User: A lone tryptophan marks one edge of the site on my target, the DUF2877 domain-containing protein from Buttiauxella izardii.

Target: MMDAQLAKIIGFGHGLTPDGDDYLLGYLAALWSWREVEGIALHWENLQNAVPPLLSRTNDISRHYVTRGLEGHFSEPIYQLIQLLYSNAQTTQIRTAALGVMQFGSSSGVDCLAGLLHGLRTLKATL

Starting 63-residue minibinder: MKLNKKKLAKFIKELMKFAGIFDVEKLEEIIEELENDPDDGEFIKNMLESYKTLLKIIKEVKQ

Co-folded model of the target and the binder:
């Protein structure tokens, strides 16, 4: 069940924003623009229903960020990277945006990129 | 613009070229923690795959 897996992820790891929460944020960021598209919509709805009840497993800081992510609100570096990935951006633009994600929180940035990769693979497999 | 699966794969590969700034020890710790609580659910398997992919790229870039 997806709920059981999310329960293992939320609050997982270390830091003020645990690794699992940052991973989930990257995952959500990748899917946000596709949330109403056939093939993704049910998956997004399932995330919307499953994640909020599990947020008690993490701290107030991460809970805030994940809640905002479910509403489509991401940090500016993450938002910029996503927009470039869906456009015909050049490699140098993508590199600069990815470095911006890493600079926001070097520990958190790698988790967000890992989650982003997962979300992009989900899109690739579904679309 | 419609998502092009071939372009998406290429852009993911280009993004991975920045893996040289990743903390290898952090990636190894996360992988170990996930493997110590194994799960055959698809989401967790993809999560483990994502971290392993980043680790593999770091090793290739740093050679």

How should I read each step?

Expert: All structures and outcomes are computed, with no experiment behind them. Each step mutates the binder and is compared with the baseline, the best design so far.

User: Tighter or looser binding after E33D/L34R/F43Y?

Expert: Far looser, by prediction. Binder E33 and L34 originally touch target F12, while binder F43 nestles among target M2, I9, Y23 and Y27. Added charge or a hydroxyl may suit these greasy surfaces poorly, but the variant cannot be placed reliably.

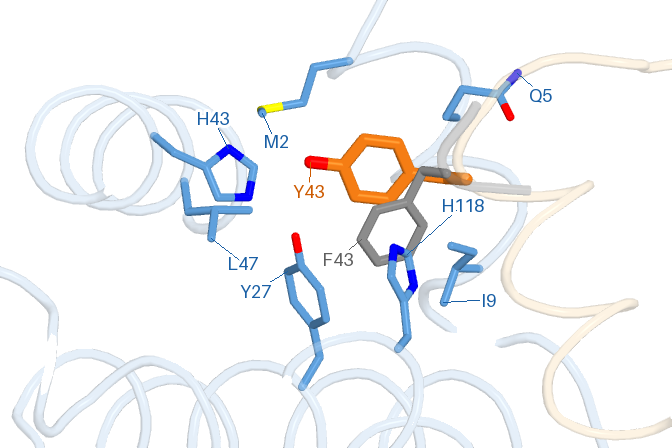
F43Y, old side chain gray and new orange, with target residues including I9, Y27 and H118 in blue. Here and below, any dashes link polar atoms that lie close in one sampled model; only those that persist from model to model count as bonds in the text.

User: Does L8F/E49M/Y51F do anything to binding at all?

Expert: Yes, it weakens predicted binding. Y51F removes the hydroxyl that hydrogen-bonds to target D111, a plausible cost. With three mutations and an uncertain pose, the cause stays open.

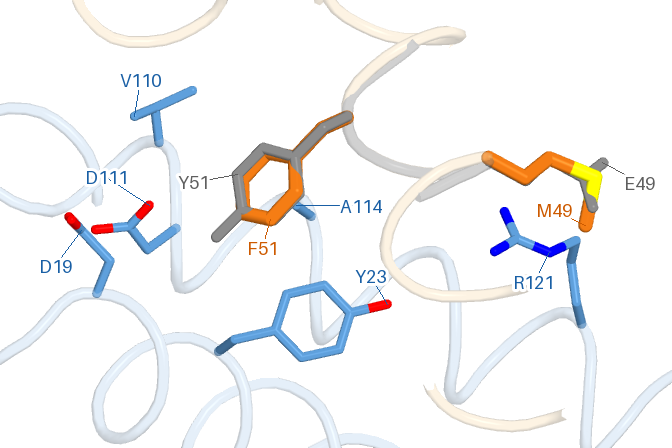
Y51F and E49M near target Y23, D111 and R121.

User: Would L8I/I12M hurt the binder's grip?

Expert: No, the modelled grip improves, making this the baseline. On the binder's first helix, position 8 keeps target L120 but leaves K124, while position 12 shifts from target L120 to L117. Flexible methionine may fit these leucines better.

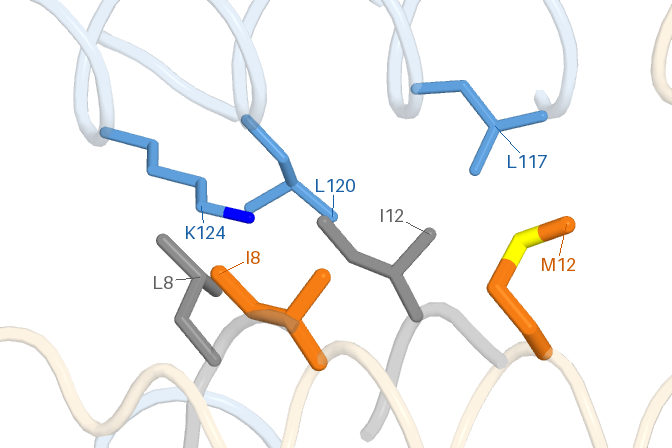
L8I/I12M beside target L117, L120 and K124.

User: Imagine the baseline with only K26N/D37Q changed. How would affinity compare?

Expert: Predicted affinity is lower. Binder K26 loses its salt bridges to target D19 and D111, and binder D37 loses one to target K8. Neutral amides probably cannot replace those charge pairs.

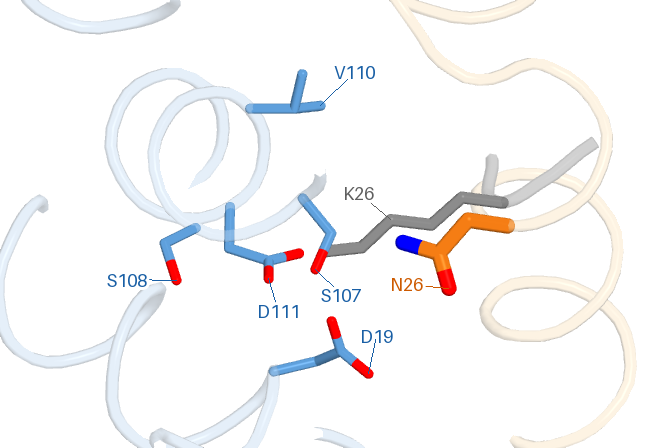
K26N near target D19, S107 and D111.

User: What does I8L/F11I/N46G do to affinity?

Expert: Nothing meaningful in the prediction, so the baseline stays. Binder I11 covers less hydrophobic surface than phenylalanine and G46 gives up target H118, while binder L8 reaches target L123 and K124. These changes may offset each other.

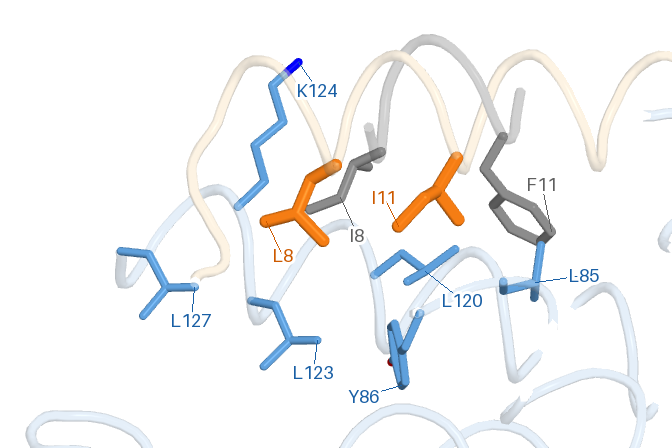
F11I and I8L near target L85, Y86 and L123, with the old binder overlaid on the new pose.

User: Judge F11L/I21Y/L54F: does binding drop?

Expert: No, predicted binding climbs, and all three carry forward. On the binder's third helix, F54 adds target L113 to its contacts with A114 and L117, perhaps filling that patch better. Binder L11 keeps only target L85, and position 21 moves from target M102 to L99.

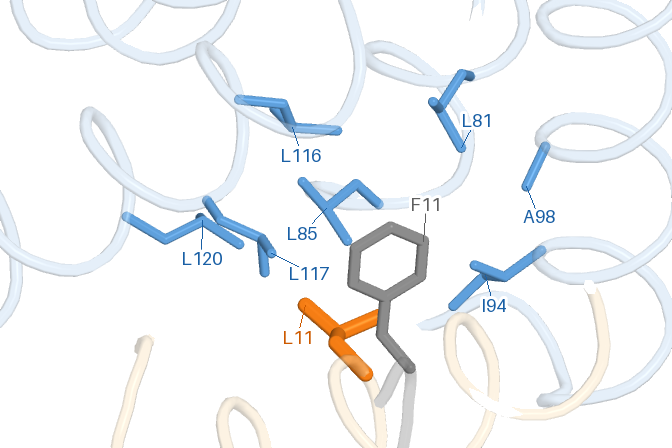
F11L near target L81, L85 and I94.

User: Tighter or looser after G41D/F54L?

Expert: Much looser, as modelled. Binder D41 gains a hydrogen bond to target Q5, but the smaller residue at 54 loses target L113. Either lost packing or replacing a flexible loop glycine could be responsible.

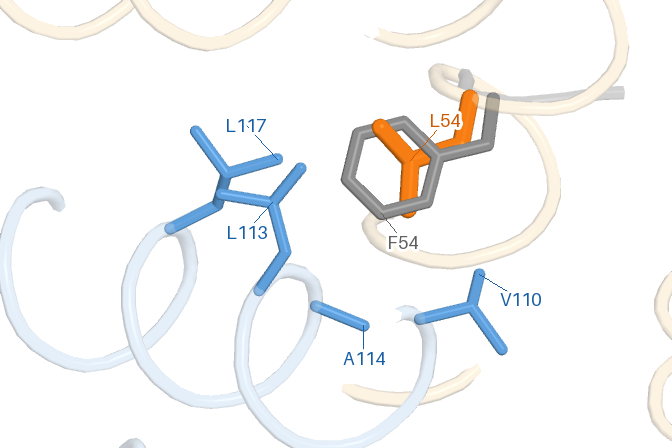
F54L beside target L113, A114 and L117.

User: Does I8L/F22M/D40P do anything to binding?

Expert: Yes, it strengthens computed binding and becomes the baseline. Binder L8 adds target L123, and loop residue 22 trades target M102 for L113. Binder P40 only grazes target K8, so any benefit there may come from stiffening its loop.

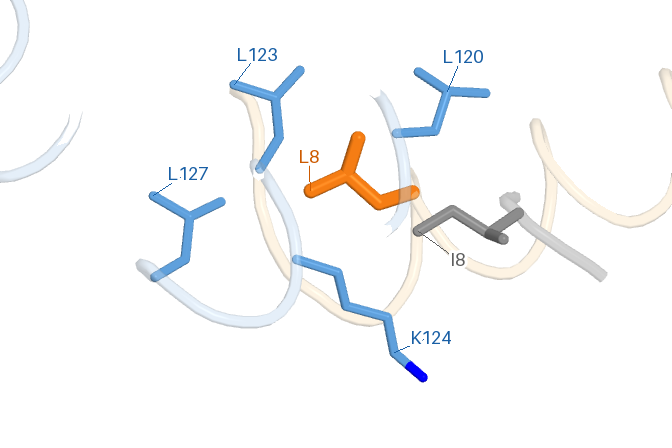
I8L near target L120, L123 and K124.

User: Would K26Y/E42D/E49K hurt the grip?

Expert: No, binding is expected to hold steady, and the baseline stands. Binder Y26 replaces the salt bridges to target D19 and D111 with hydrogen bonds and packing, which may compensate. Binder D42 keeps the backbone bond to target Q5, while binder K49 puts like charge beside target R121.

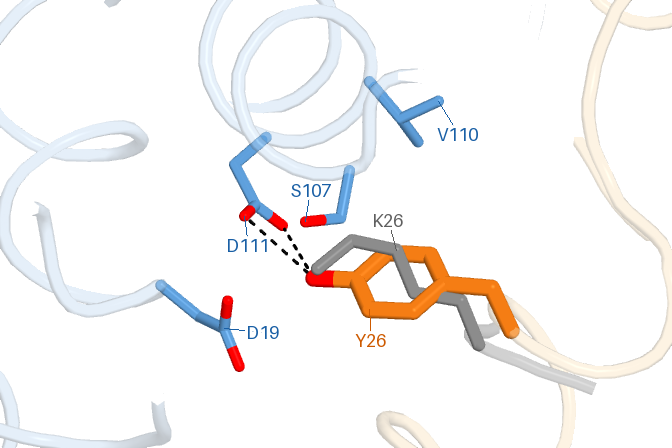
K26Y near target D19, S107 and D111.

User: Imagine only K26Y/E32K differs from the baseline. How would affinity compare?

Expert: Predicted affinity is comparable, so neither is kept. Tyrosine again hydrogen-bonds to both target aspartates, and binder position 32 makes no lasting contact before or after.

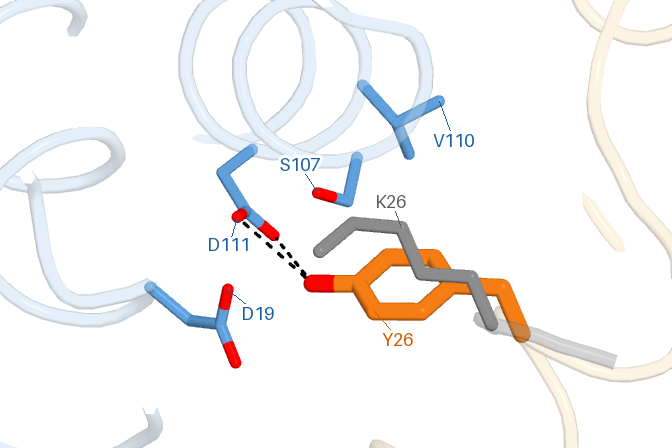
K26Y beside target D19, V110 and D111.

User: What does M22L/K26H do to affinity?

Expert: It lowers modelled affinity. Binder L22 swaps target L113 for M102. Binder H26 hydrogen-bonds to both target aspartates, but lacks lysine's salt bridges and packs less widely than tyrosine. Either mutation could account for the decline.

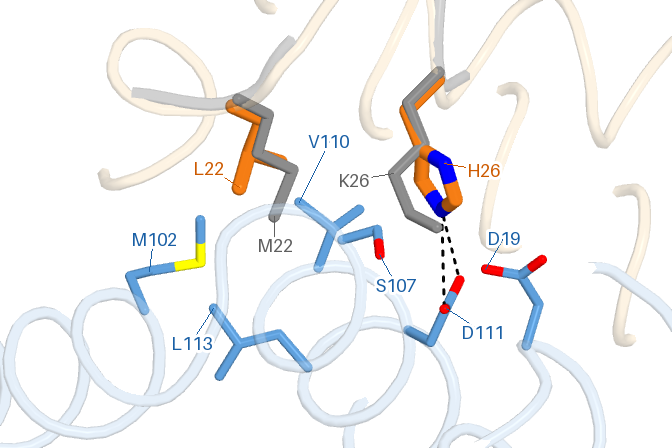
K26H and M22L near target D19, M102, D111 and L113.

User: Judge F18W/E29L/E49H: does binding drop?

Expert: Yes, it is predicted to drop. Binder W18 keeps the old ring's partners and bonds to the backbone of target R95, but binder Y21 loses target L99, possibly through crowding. E29L also removes a hydrogen bond to target H14.

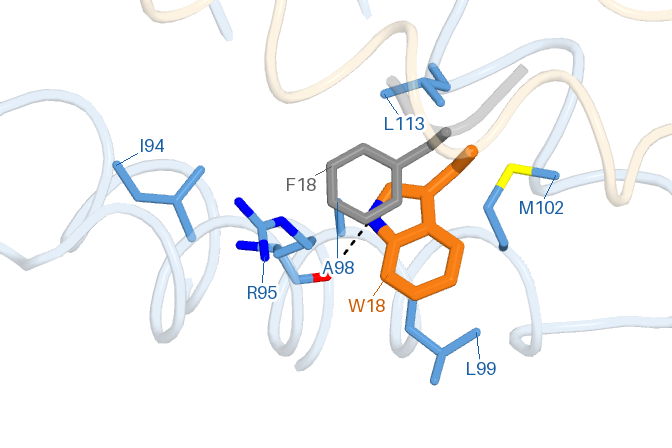
F18W against target R95, A98 and L99.

User: Tighter or looser after L11F/M12I/F54L?

Expert: Far looser in the prediction. Binder position 12 keeps target L117 but loses L120, R121 and K124, and position 54 again lets go of target L113. Binder F11 trades target Y86 for L81 and L116, apparently without making up the difference.

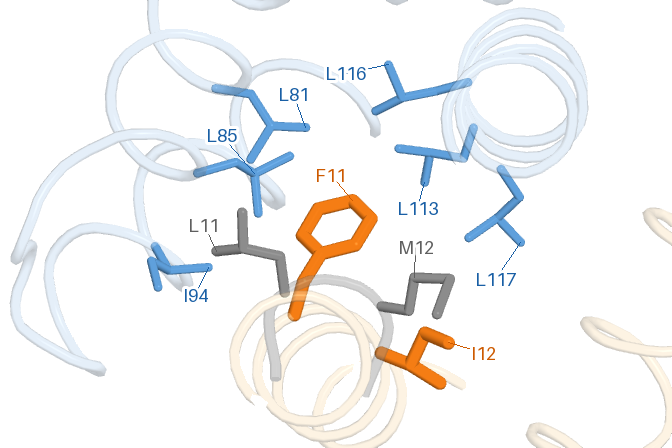
L11F and M12I near target L81, L85 and L117, with the old binder overlaid on the new pose.

User: Does E14K/F18I do anything to binding?

Expert: Yes, predicted binding strengthens, giving a new baseline. Where glutamate merely brushes target T91, binder K14 hydrogen-bonds to target N88 and the A89 backbone. Binder I18 leaves target L99 for M102 and L113. Both lysine's reach and isoleucine's compact shape may help.

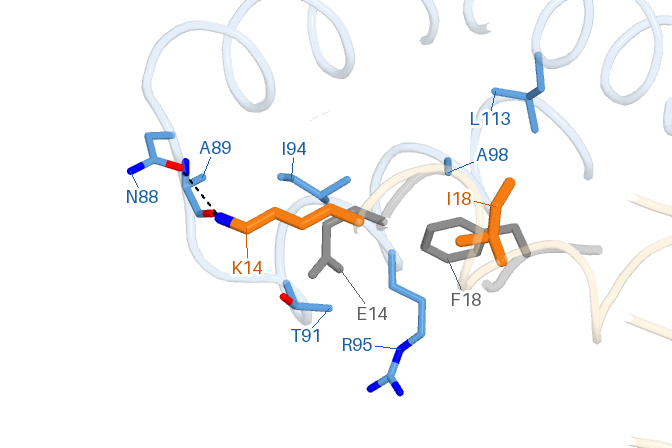
F18I and E14K near target N88, A89, A98 and L113.

User: Would A9S/E33K/N46G hurt the grip?

Expert: No, the computed grip holds steady, and the baseline is unchanged. Binder S9 bonds to target K124, and E33K removes a negative charge near target D19. That may balance losses elsewhere, including binder position 46's contact with target H118.

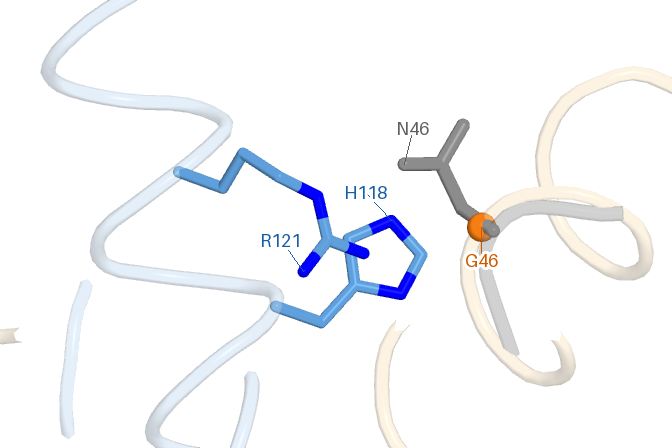
N46G beside target H118 and R121.

User: Imagine the baseline carrying K5V/I18W/T53V. How would affinity compare?

Expert: Expected affinity is much lower. Binder W18 loses target A98, M102 and L113, suggesting it is too bulky to sit where isoleucine does. Binder V5 also loses a hydrogen bond to the backbone of target K124, and binder V53 leaves target L117, so the blame may be shared.

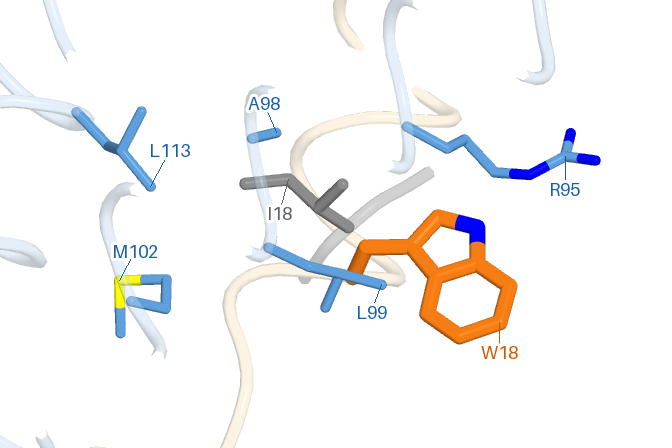
I18W near target R95, L99, M102 and L113.

User: What does N46G/F54L/K62R do to affinity?

Expert: It sharply lowers predicted affinity. Binder L54 again falls short of target L113. It is the likeliest cause, since N46G appears in two neutral steps and binder position 62 has no stable target contact.

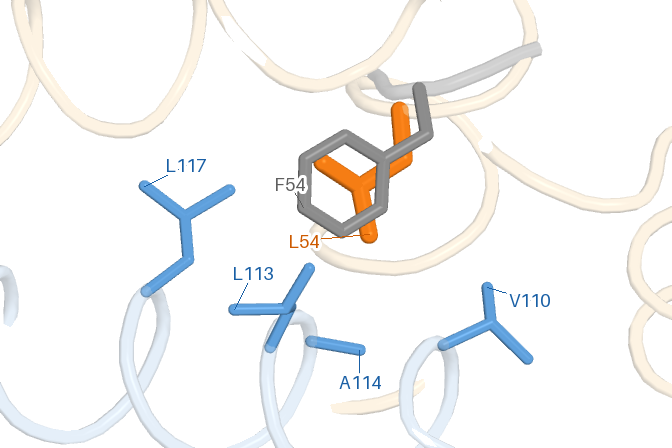
F54L near target V110, L113 and L117.

User: Which design comes out best overall?

Expert: The baseline reached with E14K/F18I, which is predicted to bind far better than the start. It carries F11L/I12M/E14K/F18I/I21Y/F22M/D40P/L54F, with position 8 back at leucine.

Final sequence: MKLNKKKLAKLMKKLMKIAGYMDVEKLEEIIEELENDPDPGEFIKNMLESYKTFLKIIKEVKQ

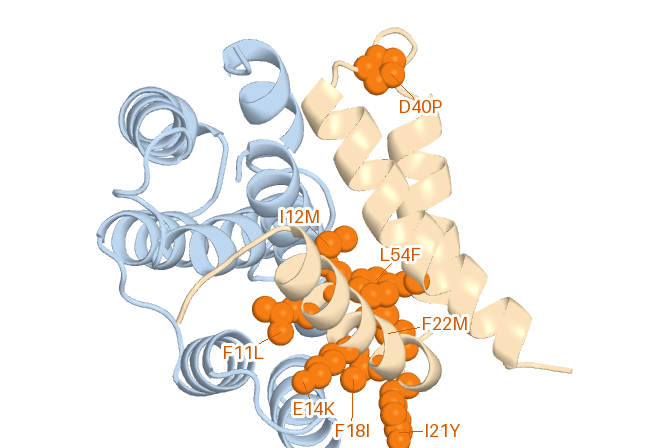
The final complex, target pale blue and binder pale orange, with side chains that differ from the start as orange spheres.

User: So what does this target want from a binder?

Expert: The predictions favor well-fitted hydrophobic side chains along the target helix bearing L113, L117 and L120, although no mutation is isolated. The strongest case is phenylalanine at binder position 54, since every return to leucine accompanies a large predicted loss. The favored binder also has leucines at 8 and 11, methionines at 12 and 22, and isoleucine at 18.

Around that core, they favor polar partners: binder K14 for the target's N88 and A89 loop, binder D37 for target K8, and binder K26 for target D19 and D111, with tyrosine a tolerated substitute at 26. Binder F43 and Y51 supply aromatic packing around target Y23 and appear worth preserving.

They disfavor combinations with tryptophan at binder position 18, asparagine or histidine at 26, or arginine at 34 facing target F12. An added hydrogen bond is no guarantee of improvement when packing is lost elsewhere.